Mutating a minibinder against UPF0102 protein GXZ70_06230

The target was UPF0102 protein GXZ70_06230: MSIGSYGEDLAERFLINKGYKILERNFRCRLGEIDIIAMDGTVLVFIEVKTRRNQKFGLPCEAITSEKFRHLKKAATYYAMVSSMETYDMRIDVIEILIKGGKHYLHHLENAQR

The starting binder had this sequence: MSKAERDLAELRRRIIAAETPEEAIAALADFARRNPDYTSDIVLLDANGGLLARFRNGRLRVSYEPR

Predicted complex (target, then binder):
């Protein structure tokens, strides 16, 4: 299992334990990709999962770049359209996972855009 | 860099350096005390995905029992 797949599995389990309903994993379209799509109550949530093993980062979570955010937003809008969910409130989140030795750090940053 | 961002960076360094679950949990506890208004969720898990501790809605819950 790749570290990215392992991180997405961890993020999914975390979200389920938090009460989210998982709708889709690894959604892909011409406009972009979304790692996890879920419902937080009545809010449609699009989650980017970042998984890392090293210690070189000084900042807790790098913000989604403007370009990455734009692609994620386009893919999210397309998903909502094809799934007939355009009327739901929508949110973009980041889950950061650090894997070190026998421990995992997971940081769920809600509404990562602002 | 905001206070929360500096404290998160320190938390990460302490978690990476921690040699025991107790050390990692202590780092999260220190973060929680210094940042009671921080709203994002942070969890520490063991290698099997078991919950060691959780910071959520400004509150810390420790699930680990040392041996």
């Amino acid at each position: 299992m790749s570290i990215g797949s392992y991180g997405e599995d961890l993020a999914e389990r975390f979200l389920i334990n938090k009460g989210y309903k998982i709708l889709e994993r690894n959604f892909r379209c011409r406009l972009g990709e979304i790692d996890i799509i879920a419902m937080d109550g009545t809010v449609l949530v699009f989650i980017e999962v970042k998984t890392r093993r090293n210690q070189k980062f000084g900042l807790p979570c790098e913000a989604i770049t403007s370009e990455k955010f734009r692609h994620l937003k386009k893919a999210a809008t397309y998903y909502a359209m094809v799934s007939s969910m355009e009327t739901y409130d929508m949110r973009i989140d980041v889950i950061e996972i650090l894997i070190k030795g026998g421990k995992h750090y997971l940081h769920h940053l809600e509404n990562a855009q602002r | 860099m905001s206070k929360a961002e500096r404290d998160l960076a320190e938390l990460r360094r302490r978690i990476i350096a921690a040699e025991t679950p107790e050390e990692a949990i202590a780092a999260l506890a220190d973060f929680a005390r210094r940042n009671p208004d921080y709203t994002s969720d942070i969890v520490l898990l063991d290698a099997n995905g078991g919950l060691l501790a959780r910071f959520r809605n400004g509150r810390l819950r420790v699930s680990y029992e040392p041996r």

All structures and effects on binding described here were computed, so they are plausible estimates rather than measurements.

The first step took the starting binder as the template and changed leucine 44 to histidine and leucine 45 to valine. Predicted affinity was lower, and neither mutation was kept. Leu44 had rested against the target's Tyr105, whereas His44 lay against its Lys103. Val45 preserved the backbone hydrogen bond to target His104. Either mutation could have caused the decline.

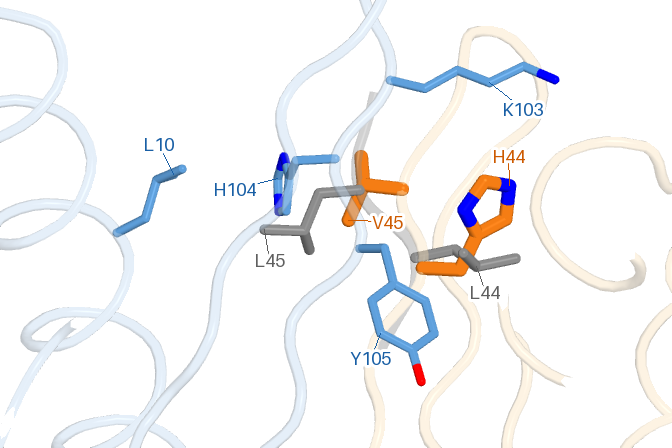
Leucine 44 to histidine and leucine 45 to valine near target Lys103, His104 and Tyr105, with old side chains gray, new ones orange and target residues blue. Only one of the repeated predictions is pictured each time, with dashes for its possible hydrogen bonds; the discussion ignores those that don't recur across predictions.

Mutating tyrosine 38 to tryptophan and leucine 44 to valine left predicted binding essentially unchanged, so the template stayed. Trp38 still touched target His107 but lacked the tyrosine's hydrogen bond, and Val44 lost contact with target Tyr105. A new hydrogen bond from binder Ser40 to His107 may have compensated.

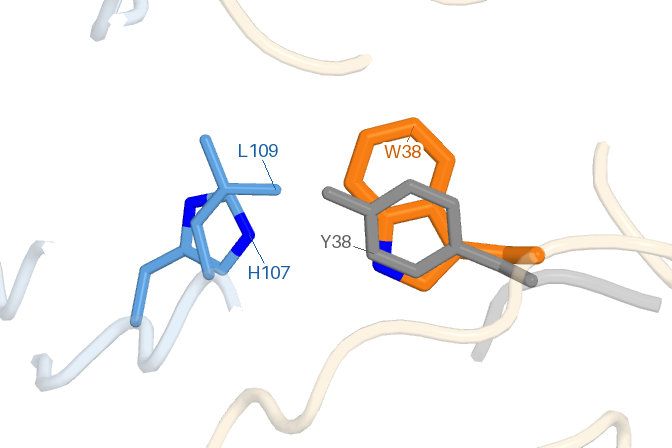
Tyrosine 38 to tryptophan beside target His107 and Leu109.

With isoleucine 16 to valine and arginine 67 to glutamine, predicted affinity was about the same, and neither was adopted. The smaller Val16 traded packing against target Gln55 and Lys100 for a backbone hydrogen bond to Lys100. Binder position 67 had no lasting contact in either form.

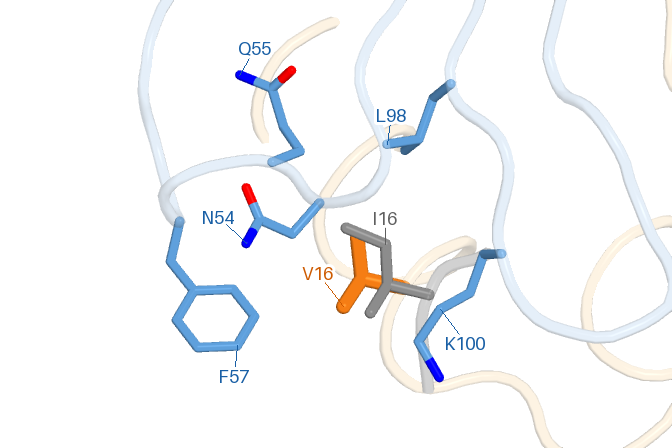
Isoleucine 16 to valine near target Gln55, Leu98 and Lys100.

The next step combined isoleucine 15 to threonine with leucine 45 to valine. This was a poorer predicted binder and was discarded. It could not be placed reliably on the target. Ile15 had nestled against target Lys103 and Tyr105, a surface that may suit polar threonine less well, although Val45 could also have been responsible.

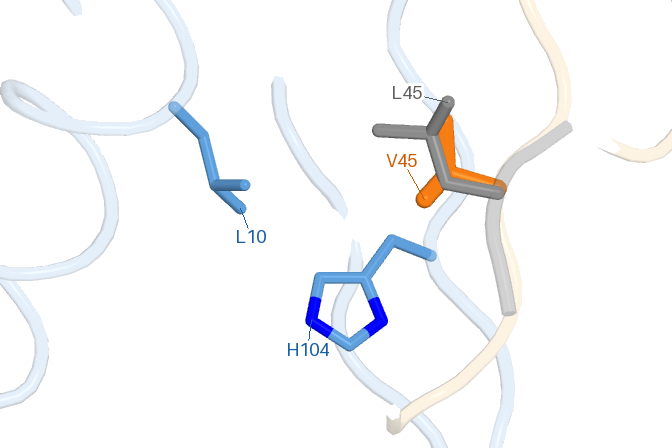
Leucine 45 to valine, overlaid on the template's pose, near target Leu10 and His104.

Changing isoleucine 16 to arginine and tyrosine 38 to glutamine greatly reduced predicted binding, leaving the template as it was. No dependable bound arrangement emerged. Arginine may have been repelled by target Lys100, which Ile16 had touched, while glutamine lacked the ring that had leaned on target His107.

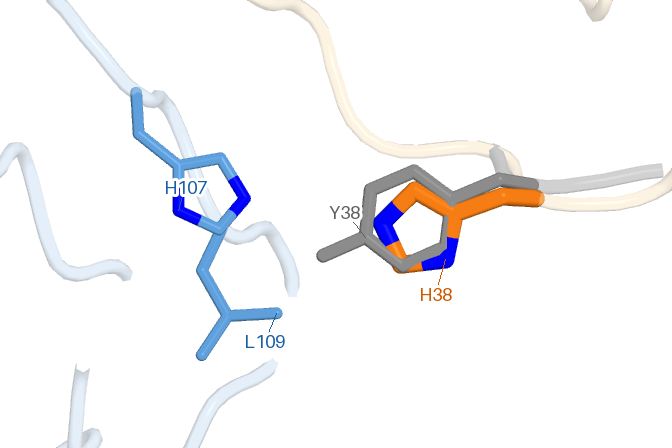
Tyrosine 38 to histidine beside target His107 and Leu109.

That variant came just after a separate step, glutamate 5 to glutamine with tyrosine 38 to histidine, which underperformed the template in silico and was also set aside. Glu5 had packed against target Pro60, but Gln5 only grazed its Cys61. His38 lost the hydrogen bond to target His107 and hardly reached it, perhaps because histidine is shorter.

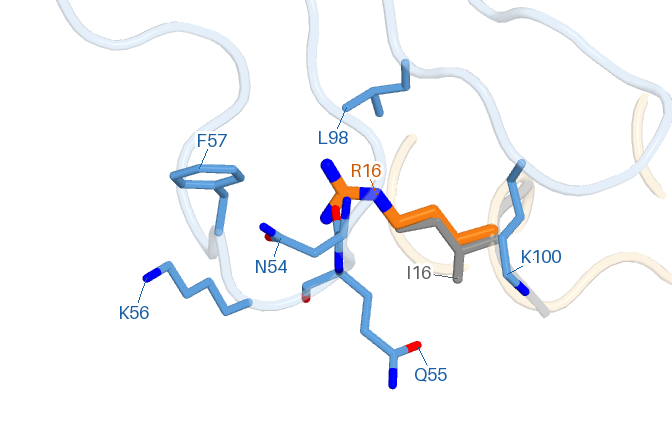
Isoleucine 16 to arginine, overlaid on the template's pose, near target Gln55, Lys56 and Lys100.

Isoleucine 15 to valine together with valine 43 to alanine gave a better predicted binder, which became the template. Val15 kept its contacts with target Lys103 but no longer packed against its Tyr105. Ala43 still touched target Phe14 and bonded to the backbone of target Leu106, while binder Leu45 took over the packing against Leu106. Binder Asn48 gained a backbone hydrogen bond to target Arg13. The smaller side chains may have let the binder settle more comfortably, though neither was tested alone.

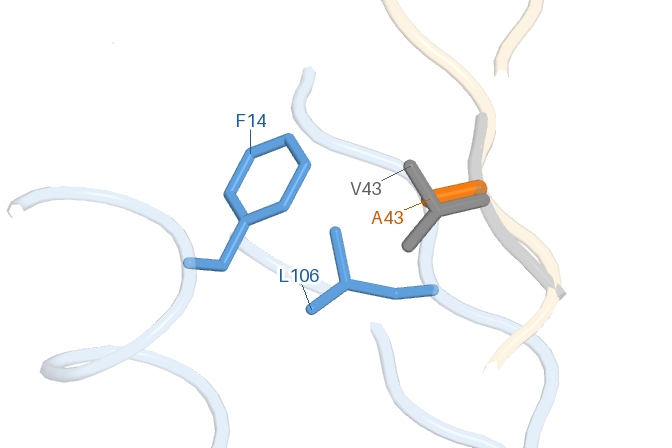
Valine 43 to alanine beside target Phe14 and Leu106.

After arginine 13 to glycine and alanine 43 to glutamine, predicted affinity was far lower, and both were dropped. The variant had no reliable placement. Glycine removed a side chain that had touched target Phe57 and may have loosened the binder's first helix. Glutamine may have been too long and polar for the spot beside target Phe14.

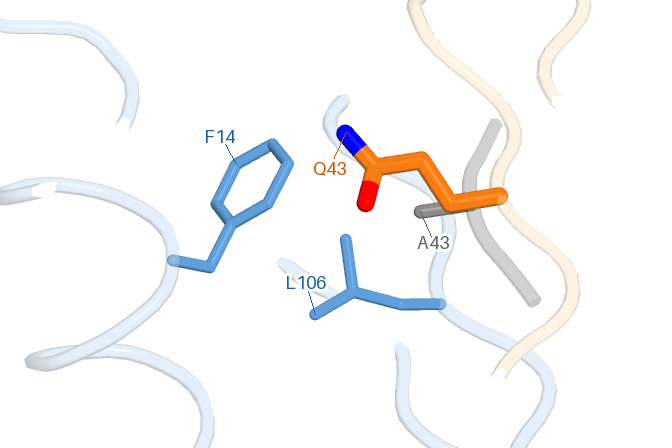
Alanine 43 to glutamine beside target Phe14 and Leu106.

Leucine 8 to methionine with isoleucine 16 to leucine reduced predicted binding, so the template stood. Met8 lay against target His107 as Leu8 had. Leu16 retained the template's backbone hydrogen bond to target Lys100 and added packing against that residue and target Asn54. These contacts did not explain the decline.

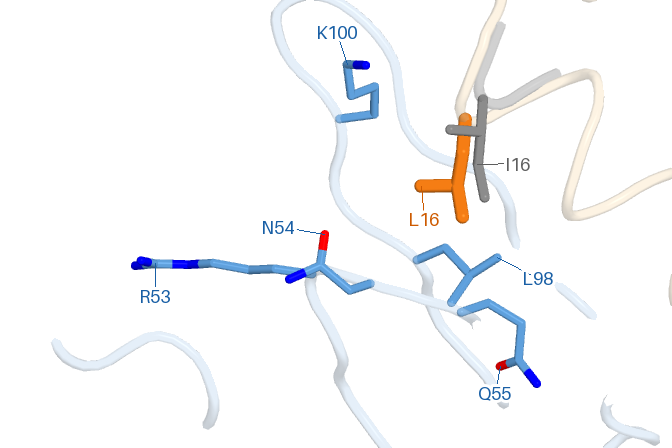
Isoleucine 16 to leucine near target Asn54 and Lys100.

Alanine 47 to serine made no appreciable difference to predicted affinity and was not retained. This binder loop residue kept its hydrogen bonds to target Tyr6 and Gly102, so the added hydroxyl seemed to offer little.

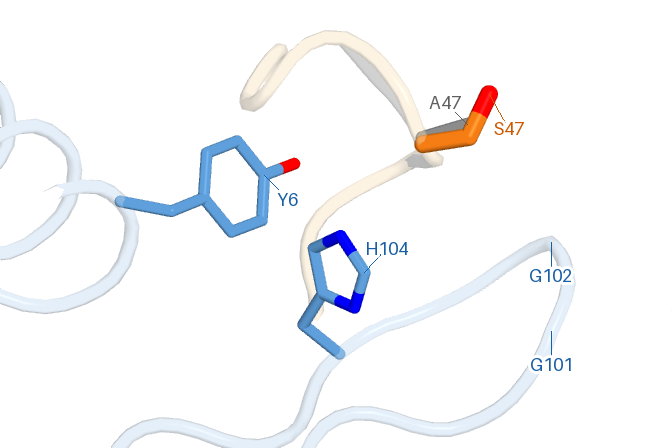
Alanine 47 to serine near target Tyr6 and Gly102.

A variant with leucine 44 to isoleucine outperformed the template in silico and replaced it. This strand side chain shifted from target Tyr105 to target Lys103, and binder Ile16 gained contact with target Leu98. Because His44 had made the same shift in a poorer predicted binder, the benefit may have come instead from isoleucine's nonpolar, branched shape, which suits strands.

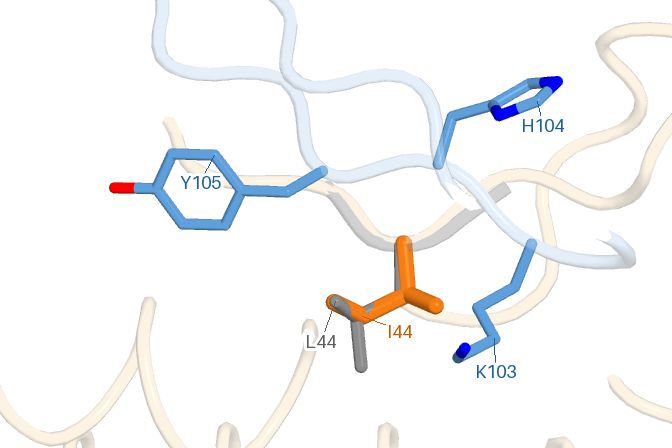
Leucine 44 to isoleucine beside target Lys103, His104 and Tyr105.

Mutating glycine 49 to tyrosine produced a poorer predicted binder, which was not kept. In its binder loop, glycine had only brushed target Leu10 and Arg13. Tyrosine pressed against both, plus target Tyr6 and Asp9, but binder Asn48 lost its hydrogen bond to Arg13. The loop may have needed glycine's flexibility more than extra contact.

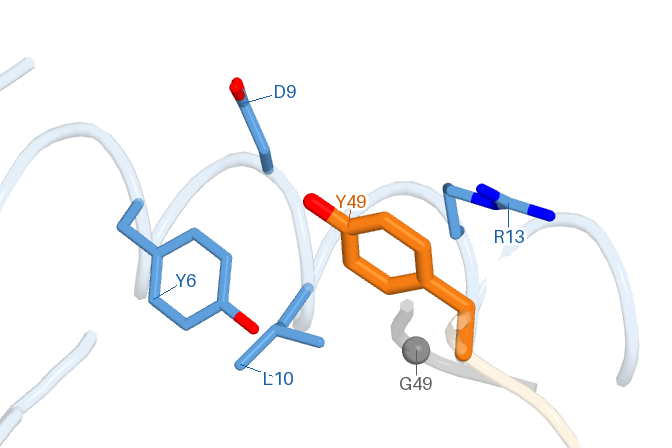
Glycine 49 to tyrosine among target Tyr6, Asp9, Leu10 and Arg13.

The following step changed alanine 9 to glutamate and proline 21 to valine. Predicted binding improved, making this the template. Neither helical position had touched the target consistently before. Now Glu9 grazed target Gln55 and Val21 grazed target Lys103. Such faint contacts explained little, and an effect on the binder's own helices was possible.

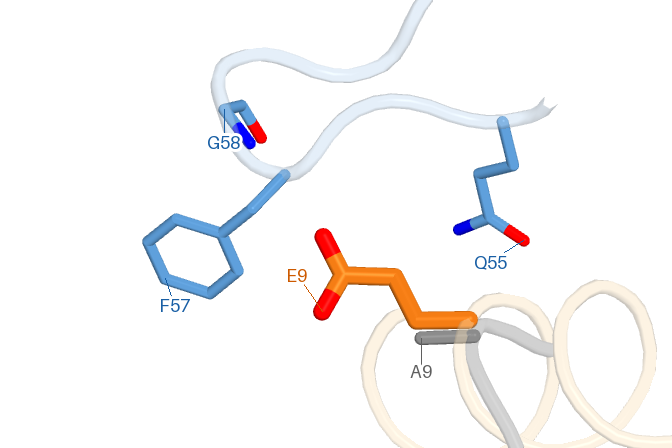
Alanine 9 to glutamate near target Gln55, Phe57 and Gly58.

With leucine 45 to isoleucine and leucine 51 to alanine, predicted affinity was lower, and the template remained. Ile45 kept the leucine's contacts and added packing against target Leu10 and His104, while Ala51 lost a marginal contact with target Asn17. The contacts revealed no clear cause.

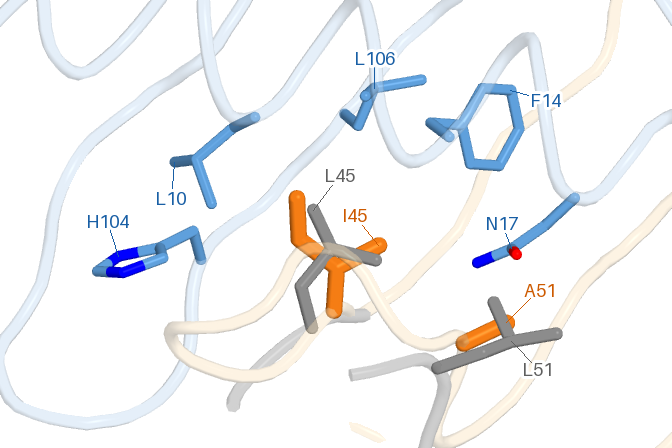
Leucine 45 to isoleucine and leucine 51 to alanine near target Leu10, Asn17 and Leu106.

Leucine 45 to tyrosine paired with alanine 47 to threonine made a much poorer predicted binder, and both were discarded. Tyr45 added packing against target Phe14 and His104, Thr47 lost the hydrogen bond to target Tyr6, and binder Ile16 lost its bond to target Lys100. The added bulk may have shifted the binder.

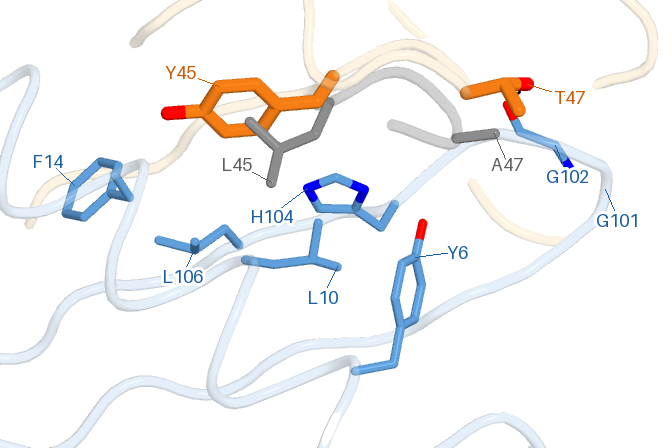
Leucine 45 to tyrosine and alanine 47 to threonine near target Tyr6, Phe14, Gly102 and His104.

Alanine 47 to serine, tried on the current template, left predicted binding about level and was not adopted. Ser47 held the hydrogen bond to target Tyr6 but lost the backbone pairing with target Gly102, apparently at little cost.

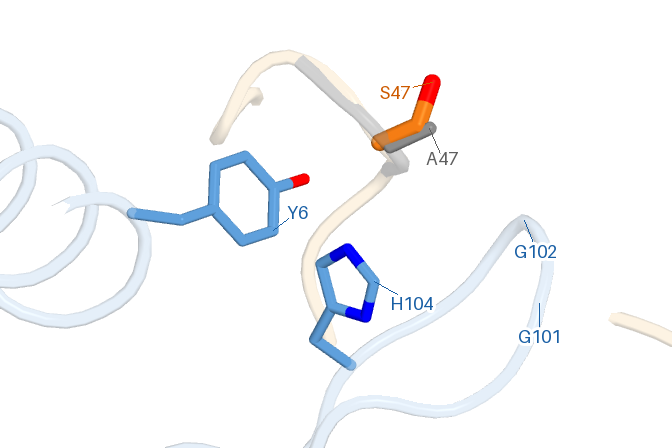
Alanine 47 to serine beside target Tyr6, Gly101 and Gly102.

A variant with arginine 12 to phenylalanine and valine 15 to threonine underperformed by a wide margin in silico and was dropped. Phe12 packed broadly but could not replace arginine's salt bridge to target Glu96. Thr15 still touched target Tyr105 but lost the backbone hydrogen bond to target Lys103. Either loss could have mattered.

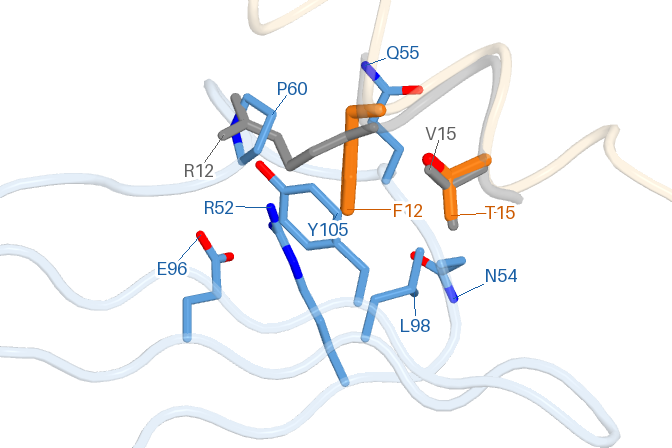
Arginine 12 to phenylalanine and valine 15 to threonine near target Glu96, Leu98 and Tyr105.

Leucine 45 to phenylalanine reduced predicted binding and was not kept. The ring added packing against target Leu10, Phe14 and His104, yet binder Ile16 and Asn48 lost their hydrogen bonds to target Lys100 and Arg13, respectively. As with tyrosine, a ring here may have disturbed the fit elsewhere.

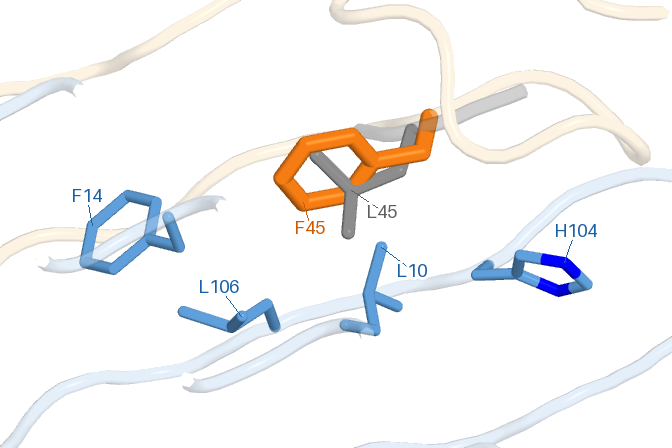
Leucine 45 to phenylalanine among target Leu10, Phe14, His104 and Leu106.

The best design carried alanine 9 to glutamate, isoleucine 15 to valine, proline 21 to valine, valine 43 to alanine and leucine 44 to isoleucine. It was a far better predicted binder than the start, with a confidently modelled interface.

Its sequence was: MSKAERDLEELRRRVIAAETVEEAIAALADFARRNPDYTSDIAILDANGGLLARFRNGRLRVSYEPR

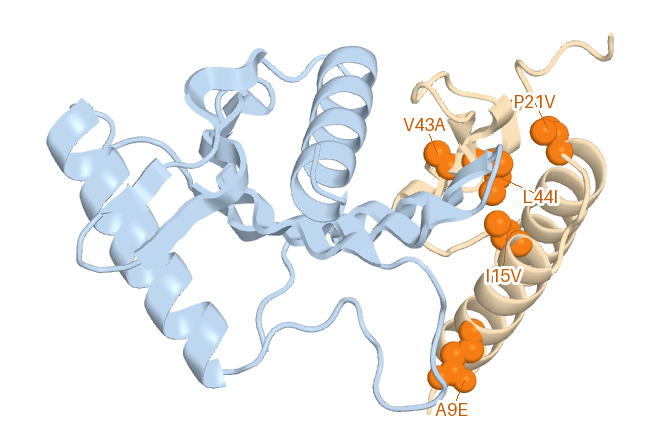
The final complex, with the target pale blue, the binder pale orange and the mutated side chains as orange spheres.

The predictions favored a binder strand whose positions 41, 43 and 45 paired with the backbone of target His108, Leu106 and His104. Along that strand, the best design had acidic Asp41 facing target Lys18, small Ala43 against target Phe14, branched Ile44, and Leu45 against target Leu106. On the binder's first helix, positive Arg12 met target Glu96, while nonpolar Leu8, Leu11, Val15 and Ile16 covered target His107, Tyr105 and Leu98. In the binder's loops, the predictions were consistent with a large aromatic residue at 38, alanine or serine at 47, and glycine at 49.

The predictions disfavored tyrosine at 49 and every variant that replaced Leu45, even when contacts were added. Phenylalanine at 12, glycine at 13, threonine at 15, arginine at 16 and glutamine at 38 or 43 also looked worth avoiding, although each was tested only alongside another mutation.